A cysteine sits at the heart of this site, in a loop just ahead of a helix, with small polar side chains beside it and lysines and arginines farther out. It belongs to the target, a transcriptional regulator of the Spx/MgsR family from Bacillota.

Target sequence: MALLFIEYPKCSTCQKAKRWLDSRAIAYEDRHIVEENPTEEELTAWIQKSGMPIKKFWNTSGQLYRQMELSRKLPEMSLEDQIKLLSTNGMLCKRPILVGEDFVLTGFREKEWEERISR

The starting design is an 88-residue minibinder: GEPEKIPDSELYRLIAEQHELFMDEAFRNLKGAEEAAERRYRKVAKYLTAEERRDFEEAIAMFRRSGNVGHFFGNAGMFFEDTAEEYQ

The predicted pose of the binder on its target:
């Protein structure tokens, strides 16, 4: 069972999630969300696998998100166009992203991660 | 100490309000982002768990080590947003 942990090293939430994974000796592949940002194909598959709304994949607290006025613009965009835009810049993506065989999680919630990984 | 108790729905609204205020204030003045974050945090700190308070202090510590206000803006913003979601 290979986990993919996509993160931004300078994000404190990502650092907390990484320490949590390491403390439990959970194996994962570490991927930089900006240098190897999610592709359209990946985002399409991950959103579907996650069962979560695409909003969970947006970095709504990010400078770029606010600078681009995305809270106003996203409700008017199709899912396809949102995925396209989300794939253009890793700083637009919510982080960390944890991709497992049967789940995808965004952000770090210890209770949520414990429930999904323990299974 | 133990956090002062209020209903989760009220705590959610209070923290979400601080999130919006922080984002607005700090986006307009990045030099003031640390002061803005501390001001917003003080509005909710007494209701937060010890772990939640440690999370905020770590964000401050990271900023003080790096001096990178842009990264701090993102870290503090996510702190308020994610903490509010705990009570939604």
């Amino acid at each position: 069972m290979a986990l993919l942990f996509i993160e931004y090293p300078k994000c404190s939430t990502c650092q907390k999630a990484k320490r949590w994974l390491d403390s439990r000796a959970i194996a994962y592949e570490d991927r930089h969300i900006v240098e190897e940002n999610p592709t359209e194909e990946e985002l399409t598959a991950w959103i579907q696998k996650s069962g979560m709304p695409i909003k969970k994949f947006w970095n709504t607290s990010g400078q770029l998100y606010r600078q681009m006025e995305l809270s106003r613009k996203l409700p008017e965009m199709s899912l396809e166009d949102q995925i396209k835009l989300l794939s253009t810049n890793g700083m637009l993506c919510k982080r960390p992203i944890l991709v497992g065989e049967d789940f995808v999680l965004t952000g770090f919630r210890e209770k949520e991660w414990e429930e999904r990984i323990s299974r | 100490g133990e956090p002062e108790k209020i209903p989760d729905s009220e705590l959610y609204r209070l923290i979400a309000e601080q999130h919006e205020l922080f984002m607005d204030e700090a986006f307009r003045n990045l030099k003031g982002a640390e002061e803005a974050a501390e001001r917003r945090y003080r509005k909710v700190a007494k209701y937060l768990t010890a772990e939640e308070r440690r999370d905020f202090e770590e964000a401050i510590a990271m900023f003080r080590r790096s001096g990178n206000v842009g990264h701090f803006f993102g870290n503090a913003g996510m702190f308020f947003e994610d903490t509010a979601e705990e009570y939604q």

All structures and outcomes here are computed predictions, and none has been tested by experiment.

That cysteine, target C11, meets N75 and M78 on the binder's fourth helix. Binder helix 1 lies against target S61, R66 and Q67, while helix 3 reaches target S12, Q15 and K16. Each step alters the working design, meaning the best sequence so far, and substitutions carry forward only when the variant improves on it.

## Step 1: M62K

Binder M62, in helix 3, rests against target S12 and Q15. With M62K, the binder is predicted to bind far more loosely. No reliable bound arrangement emerges, perhaps because a charged tip suits this packing site poorly, especially near target K10. M62 stays.

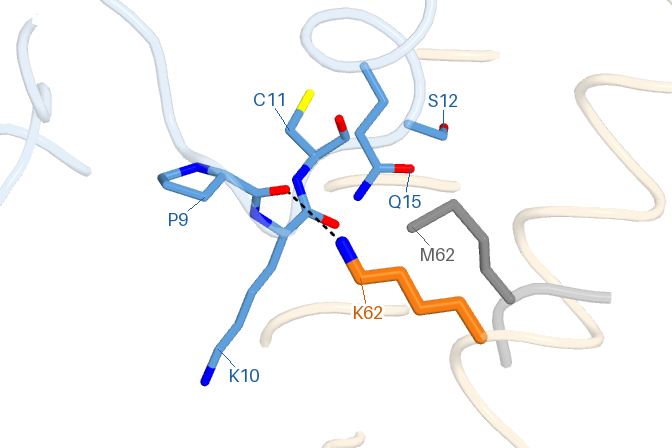
M62K near target K10, S12 and Q15, with the old side chain gray, the new one orange and target residues blue. These views use one predicted model apiece and draw its polar contacts as dashes; the description keeps to bonds found in a majority of the models.

## Step 2: G77T and E85D

In helix 4, the backbone of binder G77 hydrogen-bonds to target S61, while E85 grazes target K56 and R109. Together, G77T and E85D are predicted to render the binder much less potent at binding. Its placement becomes uncertain, and both are dropped. Threonine may crowd the close approach that glycine allows, but its effect cannot be separated from that of E85D.

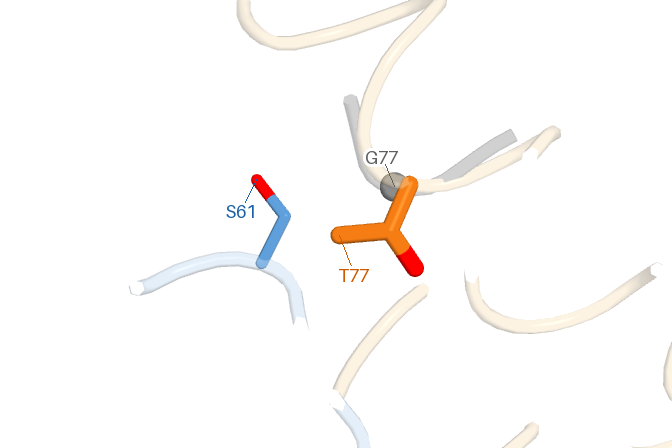
G77T beside target S61.

## Step 3: H71N

H71N replaces a helix 4 histidine that hydrogen-bonds to target Y8 and lies against Y8 and K10. Predicted binding deteriorates sharply versus the working design. The variant has no dependable position on the target, possibly because a small neutral amide gives up the ring's packing with nothing in return. H71 remains.

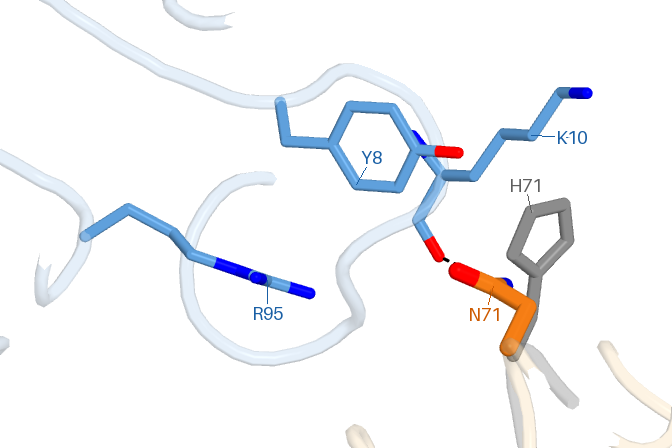
H71N with target Y8, K10 and R95.

## Step 4: T83V

Binder T83, in helix 4, makes no lasting contact with the target. The sequence containing T83V is predicted to bind far more loosely. Exchanging a hydroxyl for a methyl leaves no convincing complex, a result the contacts do not explain. Threonine is retained.

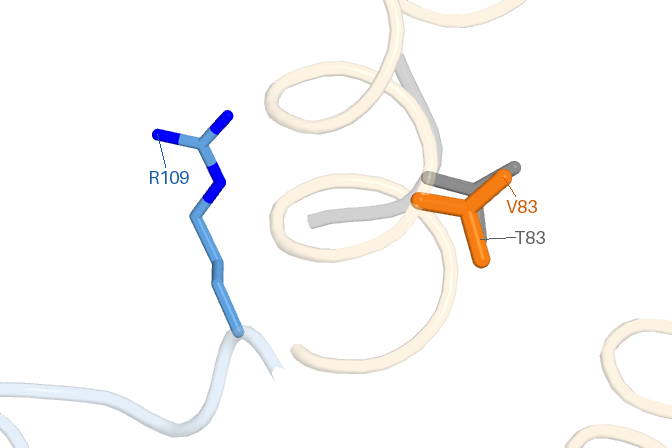
T83V and target R109.

## Step 5: D82W

Binder D82, also in helix 4, forms a salt bridge with target K94. Think of D82W as a large downgrade to predicted binding. The binder cannot be placed reliably, and the substitution is discarded. Either the lost charge or the bulk of tryptophan could be responsible.

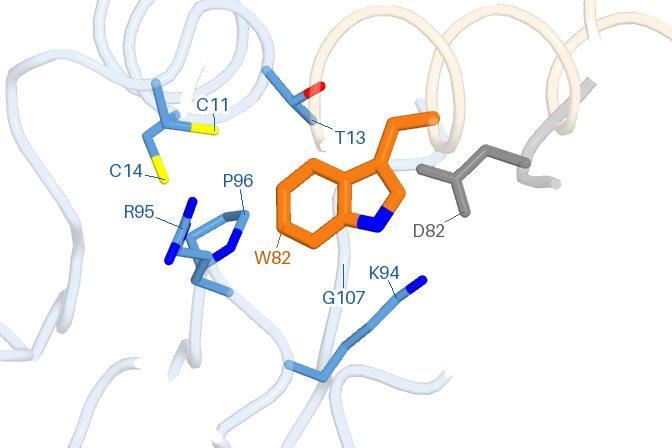
D82W among target T13, K94 and R95.

## Step 6: D82G

D82G replaces the same partner of target K94 with the smallest residue. For this variant, predicted affinity falls steeply relative to the working design. Again the bound arrangement is unresolved. Since large and small replacements both fail, the lost salt bridge is the simplest shared explanation, although glycine may also loosen the helix. D82 stays.

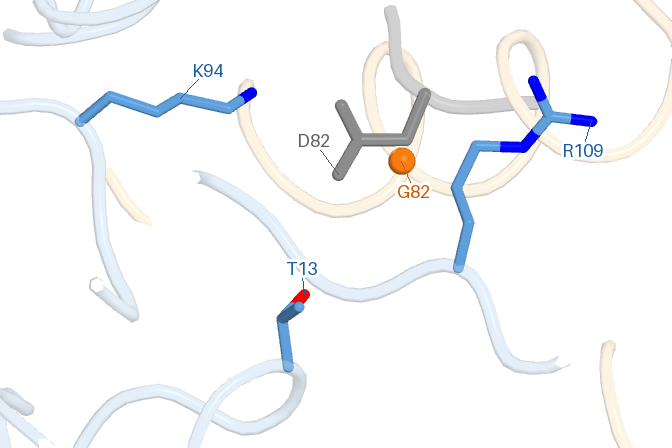
D82G with target T13, K94 and R109.

## Step 7: F73Y

The ring of binder F73, in helix 4, leans on target Q63. With F73Y, the binder is predicted to bind far more tightly. Tyrosine meets the same glutamine, so the contacts alone do not explain the gain. Plausibly it preserves aromatic packing while its hydroxyl better suits the polar surroundings. F73Y enters the working design.

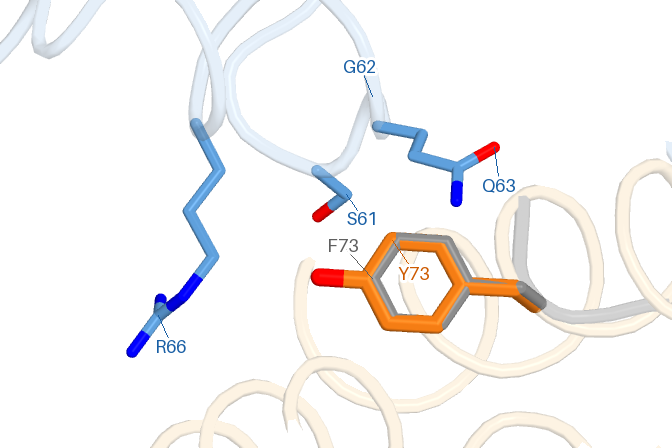
F73Y beside target G62, Q63 and R66.

## Step 8: I60V and G74N

Binder I60, in helix 3, has no persistent target contact, and G74, in helix 4, only brushes target S61. I60V and G74N together are predicted to render the binder more potent at binding. V60 still has no steady partner, but N74 hydrogen-bonds to target N59, R95 and the backbone of S61. An amide both donates and accepts hydrogen bonds, which may suit this polar patch, though neither substitution is tested alone. Both carry forward.

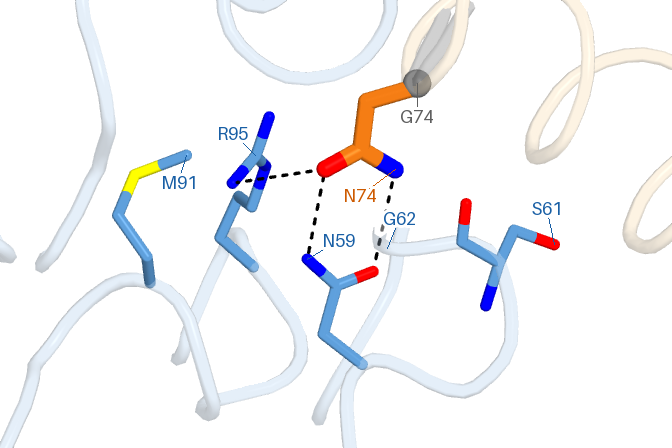
G74N among target N59, S61 and R95.

## Step 9: G77M and E85A

Binder G77 retains its backbone hydrogen bond to target S61, and E85 now forms a salt bridge with target K56. With G77M and E85A, computed binding deteriorates greatly. No trustworthy complex results, so neither is kept. Methionine may obstruct the approach to S61, but the loss of the acid could matter as well.

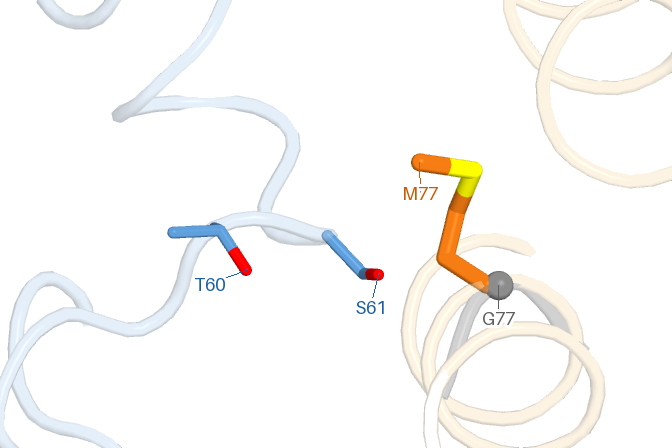
G77M, laid onto the earlier design's pose, beside target T60 and S61.

## Step 10: L30S

Binder L30 sits in a loop, in only glancing contact with target Q63. The sequence containing L30S is expected to bind much more loosely. Its position on the target becomes uncertain, which so faint a contact hardly explains. Leucine may instead support the binder's own fold, and it stays.

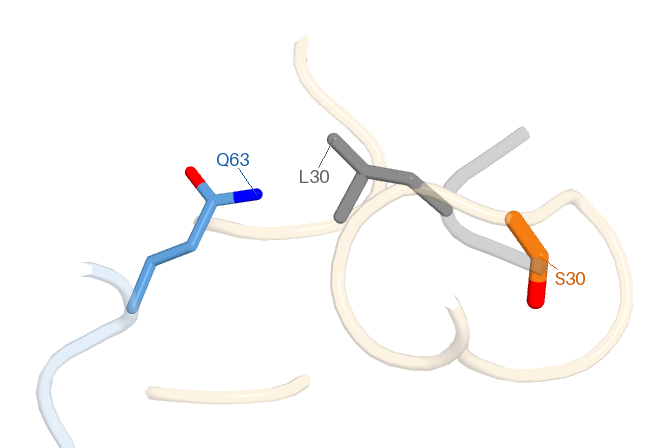
L30S, laid onto the earlier design's pose, near target Q63.

## Step 11: H71D

Binder H71 still hydrogen-bonds to target Y8 and rests against Y8 and K10. Think of H71D as an upgrade to predicted binding. Aspartate preserves these contacts and joins the working design.

Its negative charge near target K10 may compensate for the missing ring in a way that neutral asparagine cannot. However, no salt bridge is seen, and the asparagine of step 3 is tested in an earlier design.

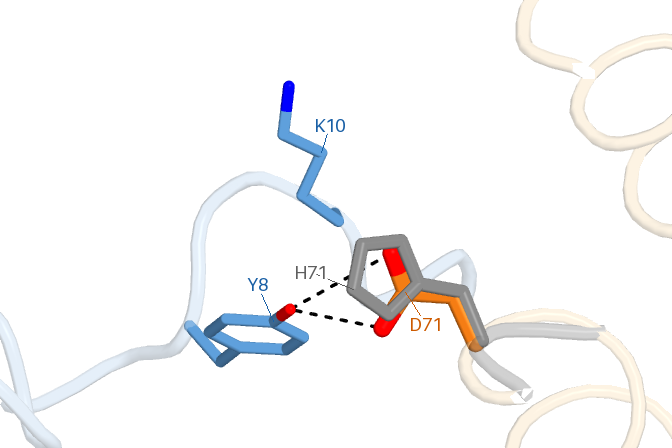
H71D beside target Y8 and K10.

## Step 12: N74H and G77H

Binder N74 hydrogen-bonds to target N59, R95 and the S61 backbone, while the backbone of G77 also bonds to S61. For the N74H and G77H variant, predicted affinity falls a long way. The binder has no reliable placement, suggesting that the rings crowd this closely fitted loop, although either alone might be responsible. Both are set aside.

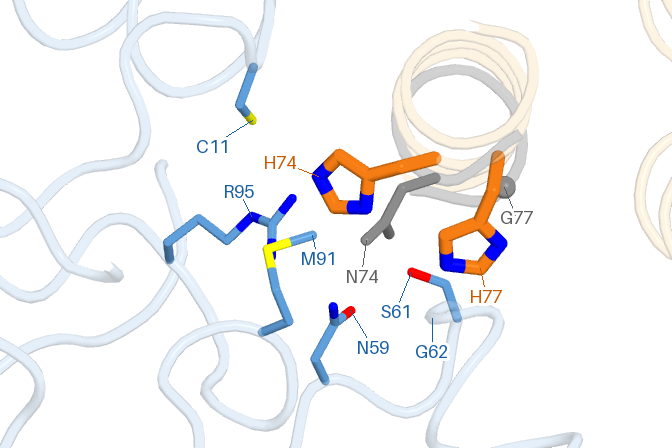
N74H and G77H near target N59, S61 and R95.

## Step 13: D24E and N75L

Binder D24, in helix 1, forms a salt bridge with target R66. In helix 4, N75 hydrogen-bonds to the backbone of target K10 and S12 and nestles against C11 and S12. With D24E and N75L, the binder is predicted to bind far more loosely.

E24 only skims R66, and L75 touches C11 without the hydrogen bonds. Binder D71 also loses its packing against target K10, and E86 its salt bridge to target R109. Leucine's inability to satisfy backbone polar groups is a likely contributor, but the weakened R66 contact may share the blame. Neither substitution is kept.

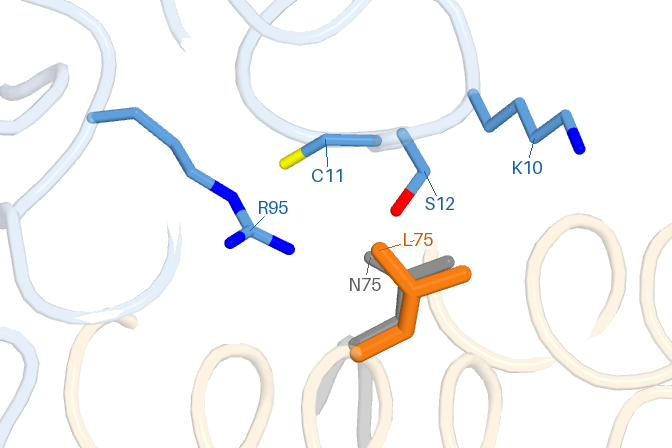
N75L against target K10, C11 and S12.

## Step 14: F27W

Binder F27, in helix 1, lies across target R66 and Q67. F27W is predicted to render the binder neither appreciably more nor less potent at binding. Tryptophan covers the same residues, and the backbone of binder M23 gains a hydrogen bond to R66. This patch seems to accept a larger ring without rewarding it, so F27 remains.

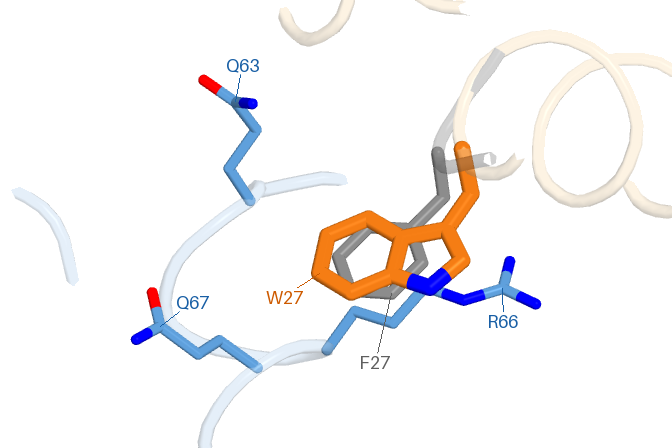
F27W with target Q63, R66 and Q67.

## Step 15: Y73H

Binder Y73 now rests on target G62 as well as Q63. With Y73H, predicted binding deteriorates versus the working design. Histidine keeps the Q63 contact but loses G62, suggesting that its smaller ring covers this surface less well. Tyrosine stays.

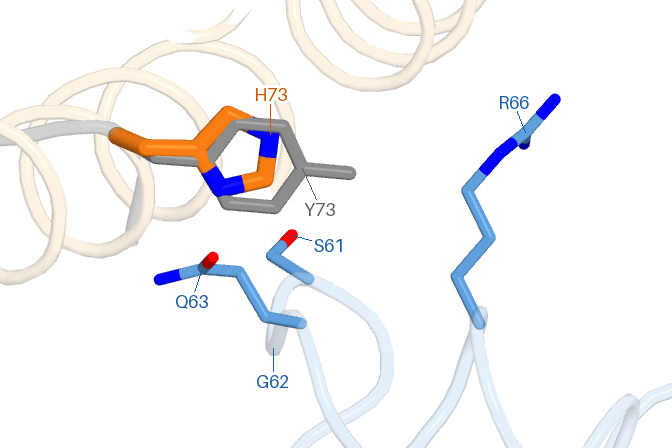
Y73H beside target G62 and Q63.

## Step 16: M62K and D71N

Binder M62 touches target K10, S12 and Q15, while D71 hydrogen-bonds to target Y8 and packs against Y8 and K10. The sequence containing M62K and D71N is predicted to bind much more loosely. It yields no dependable complex and is discarded. Both substitutions make the binder more positive near target K10, a plausible penalty in line with steps 1 and 11, though their shares are unknown.

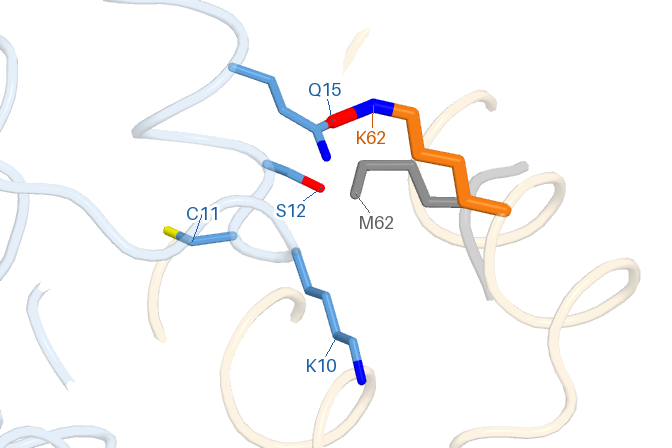
M62K near target K10, C11, S12 and Q15.

## Step 17: Y73P

Y73P replaces the binder ring that covers target G62 and Q63. Think of it as a severe downgrade to predicted binding. Proline merely grazes target S61. Binder D24 loses its salt bridge to target R66, although M23 gains packing against R66 and M62 against target C11. The missing ring probably matters, and proline may also distort helix 4. Y73 is retained.

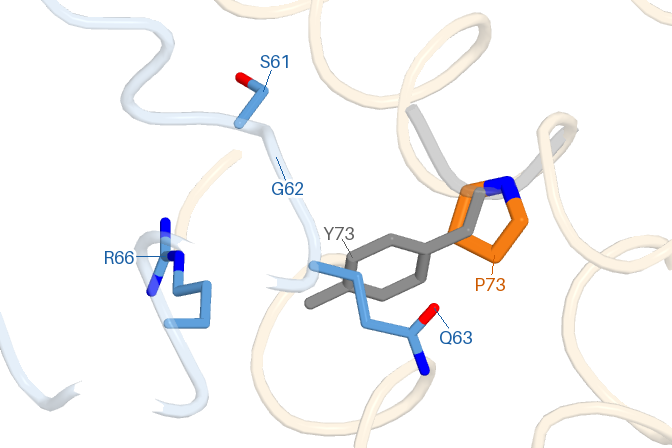
Y73P with target S61, G62 and Q63.

## Step 18: F27I and D55E

Binder F27 contacts target R66 and Q67, and D55, in helix 3, packs and forms a salt bridge with target K16. For the F27I and D55E variant, predicted affinity falls relative to the working design.

E55 preserves the K16 contacts, while I27 shifts to target Q63 and Q67. Target R66 picks up a salt bridge from binder E20 and packing from M23, but binder M78 loses touch with target R95. A flat ring may suit R66 better than a branched side chain does, though D55E could also contribute. Both are dropped.

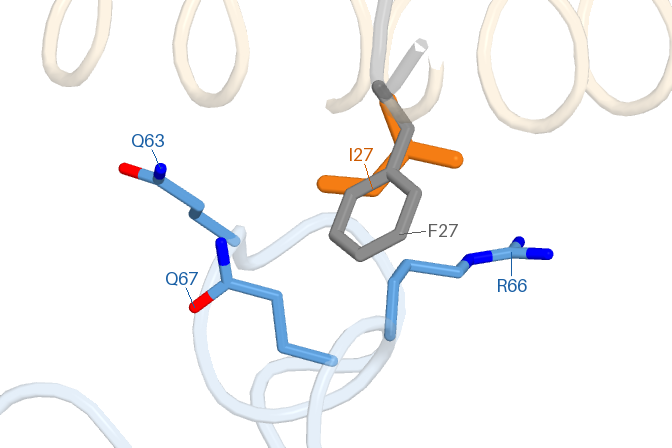
F27I with target Q63, R66 and Q67.

## Step 19: M78W

Binder M78, in helix 4, fits against target C11, T13 and R95. With M78W, the binder is predicted to bind far more loosely.

Tryptophan reaches target Y8, C11, N59, M91 and R95 and hydrogen-bonds to N59. Binder N74 loses its own bond to N59 and gains one to the target Q63 backbone. Binder D82 gains a hydrogen bond to target T13, but D71 no longer packs against target Y8 or K10. The rigid ring appears to make its contacts at its neighbours' expense, so M78 stays.

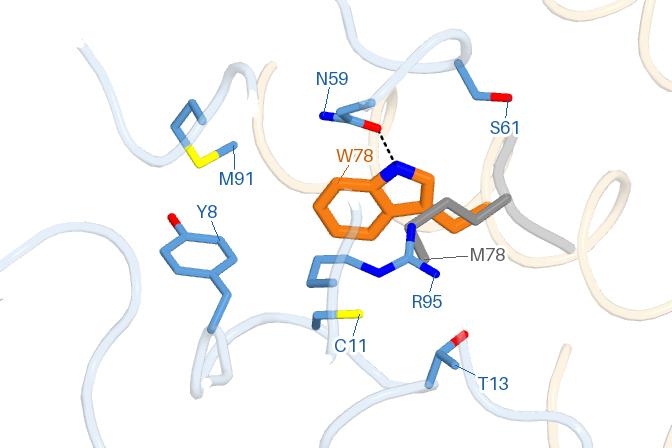
M78W among target Y8, C11, N59, M91 and R95.

## The resulting design

The best design carries I60V, H71D, F73Y and G74N. It is predicted to bind far better than the start, and its interface is modelled with confidence.

Final sequence: GEPEKIPDSELYRLIAEQHELFMDEAFRNLKGAEEAAERRYRKVAKYLTAEERRDFEEAVAMFRRSGNVGDFYNNAGMFFEDTAEEYQ

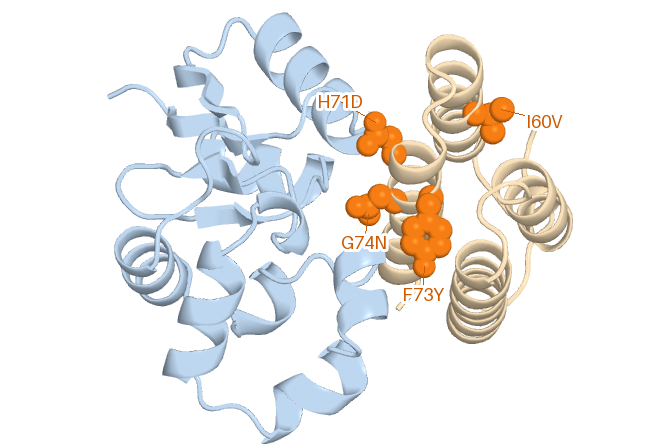
The whole final complex, with the target pale blue, the binder pale orange and side chains that differ from the start as orange spheres.

## What the target wants from a binder

The predictions favor a closely fitted, largely polar helix 4. It offers aspartate at 71 to target Y8 and K10, tyrosine at 73 to target G62 and Q63, and flexible methionine at 78 to target C11. Asparagines at 74 and 75 hydrogen-bond around target N59 and C11, respectively, and glycine at 77 brings the backbone close to target S61. The evidence for these last three positions comes only from paired substitutions.

Around this centre, the favored design has methionine at 62, an aromatic ring at 27, and acids facing the target's positive charges: binder D24 with R66, E51 and D55 with K16, D82 with K94, and E86 with R109. Of these acids, only D82 is tested alone.

The predictions argue against added positive charge near target K10, extra bulk at binder 78 and probably 77, histidine or proline at 73, and loss of the acid at 82. They also favor keeping binder L30 and T83, whose tested replacements are costly even though these residues have little contact with the target.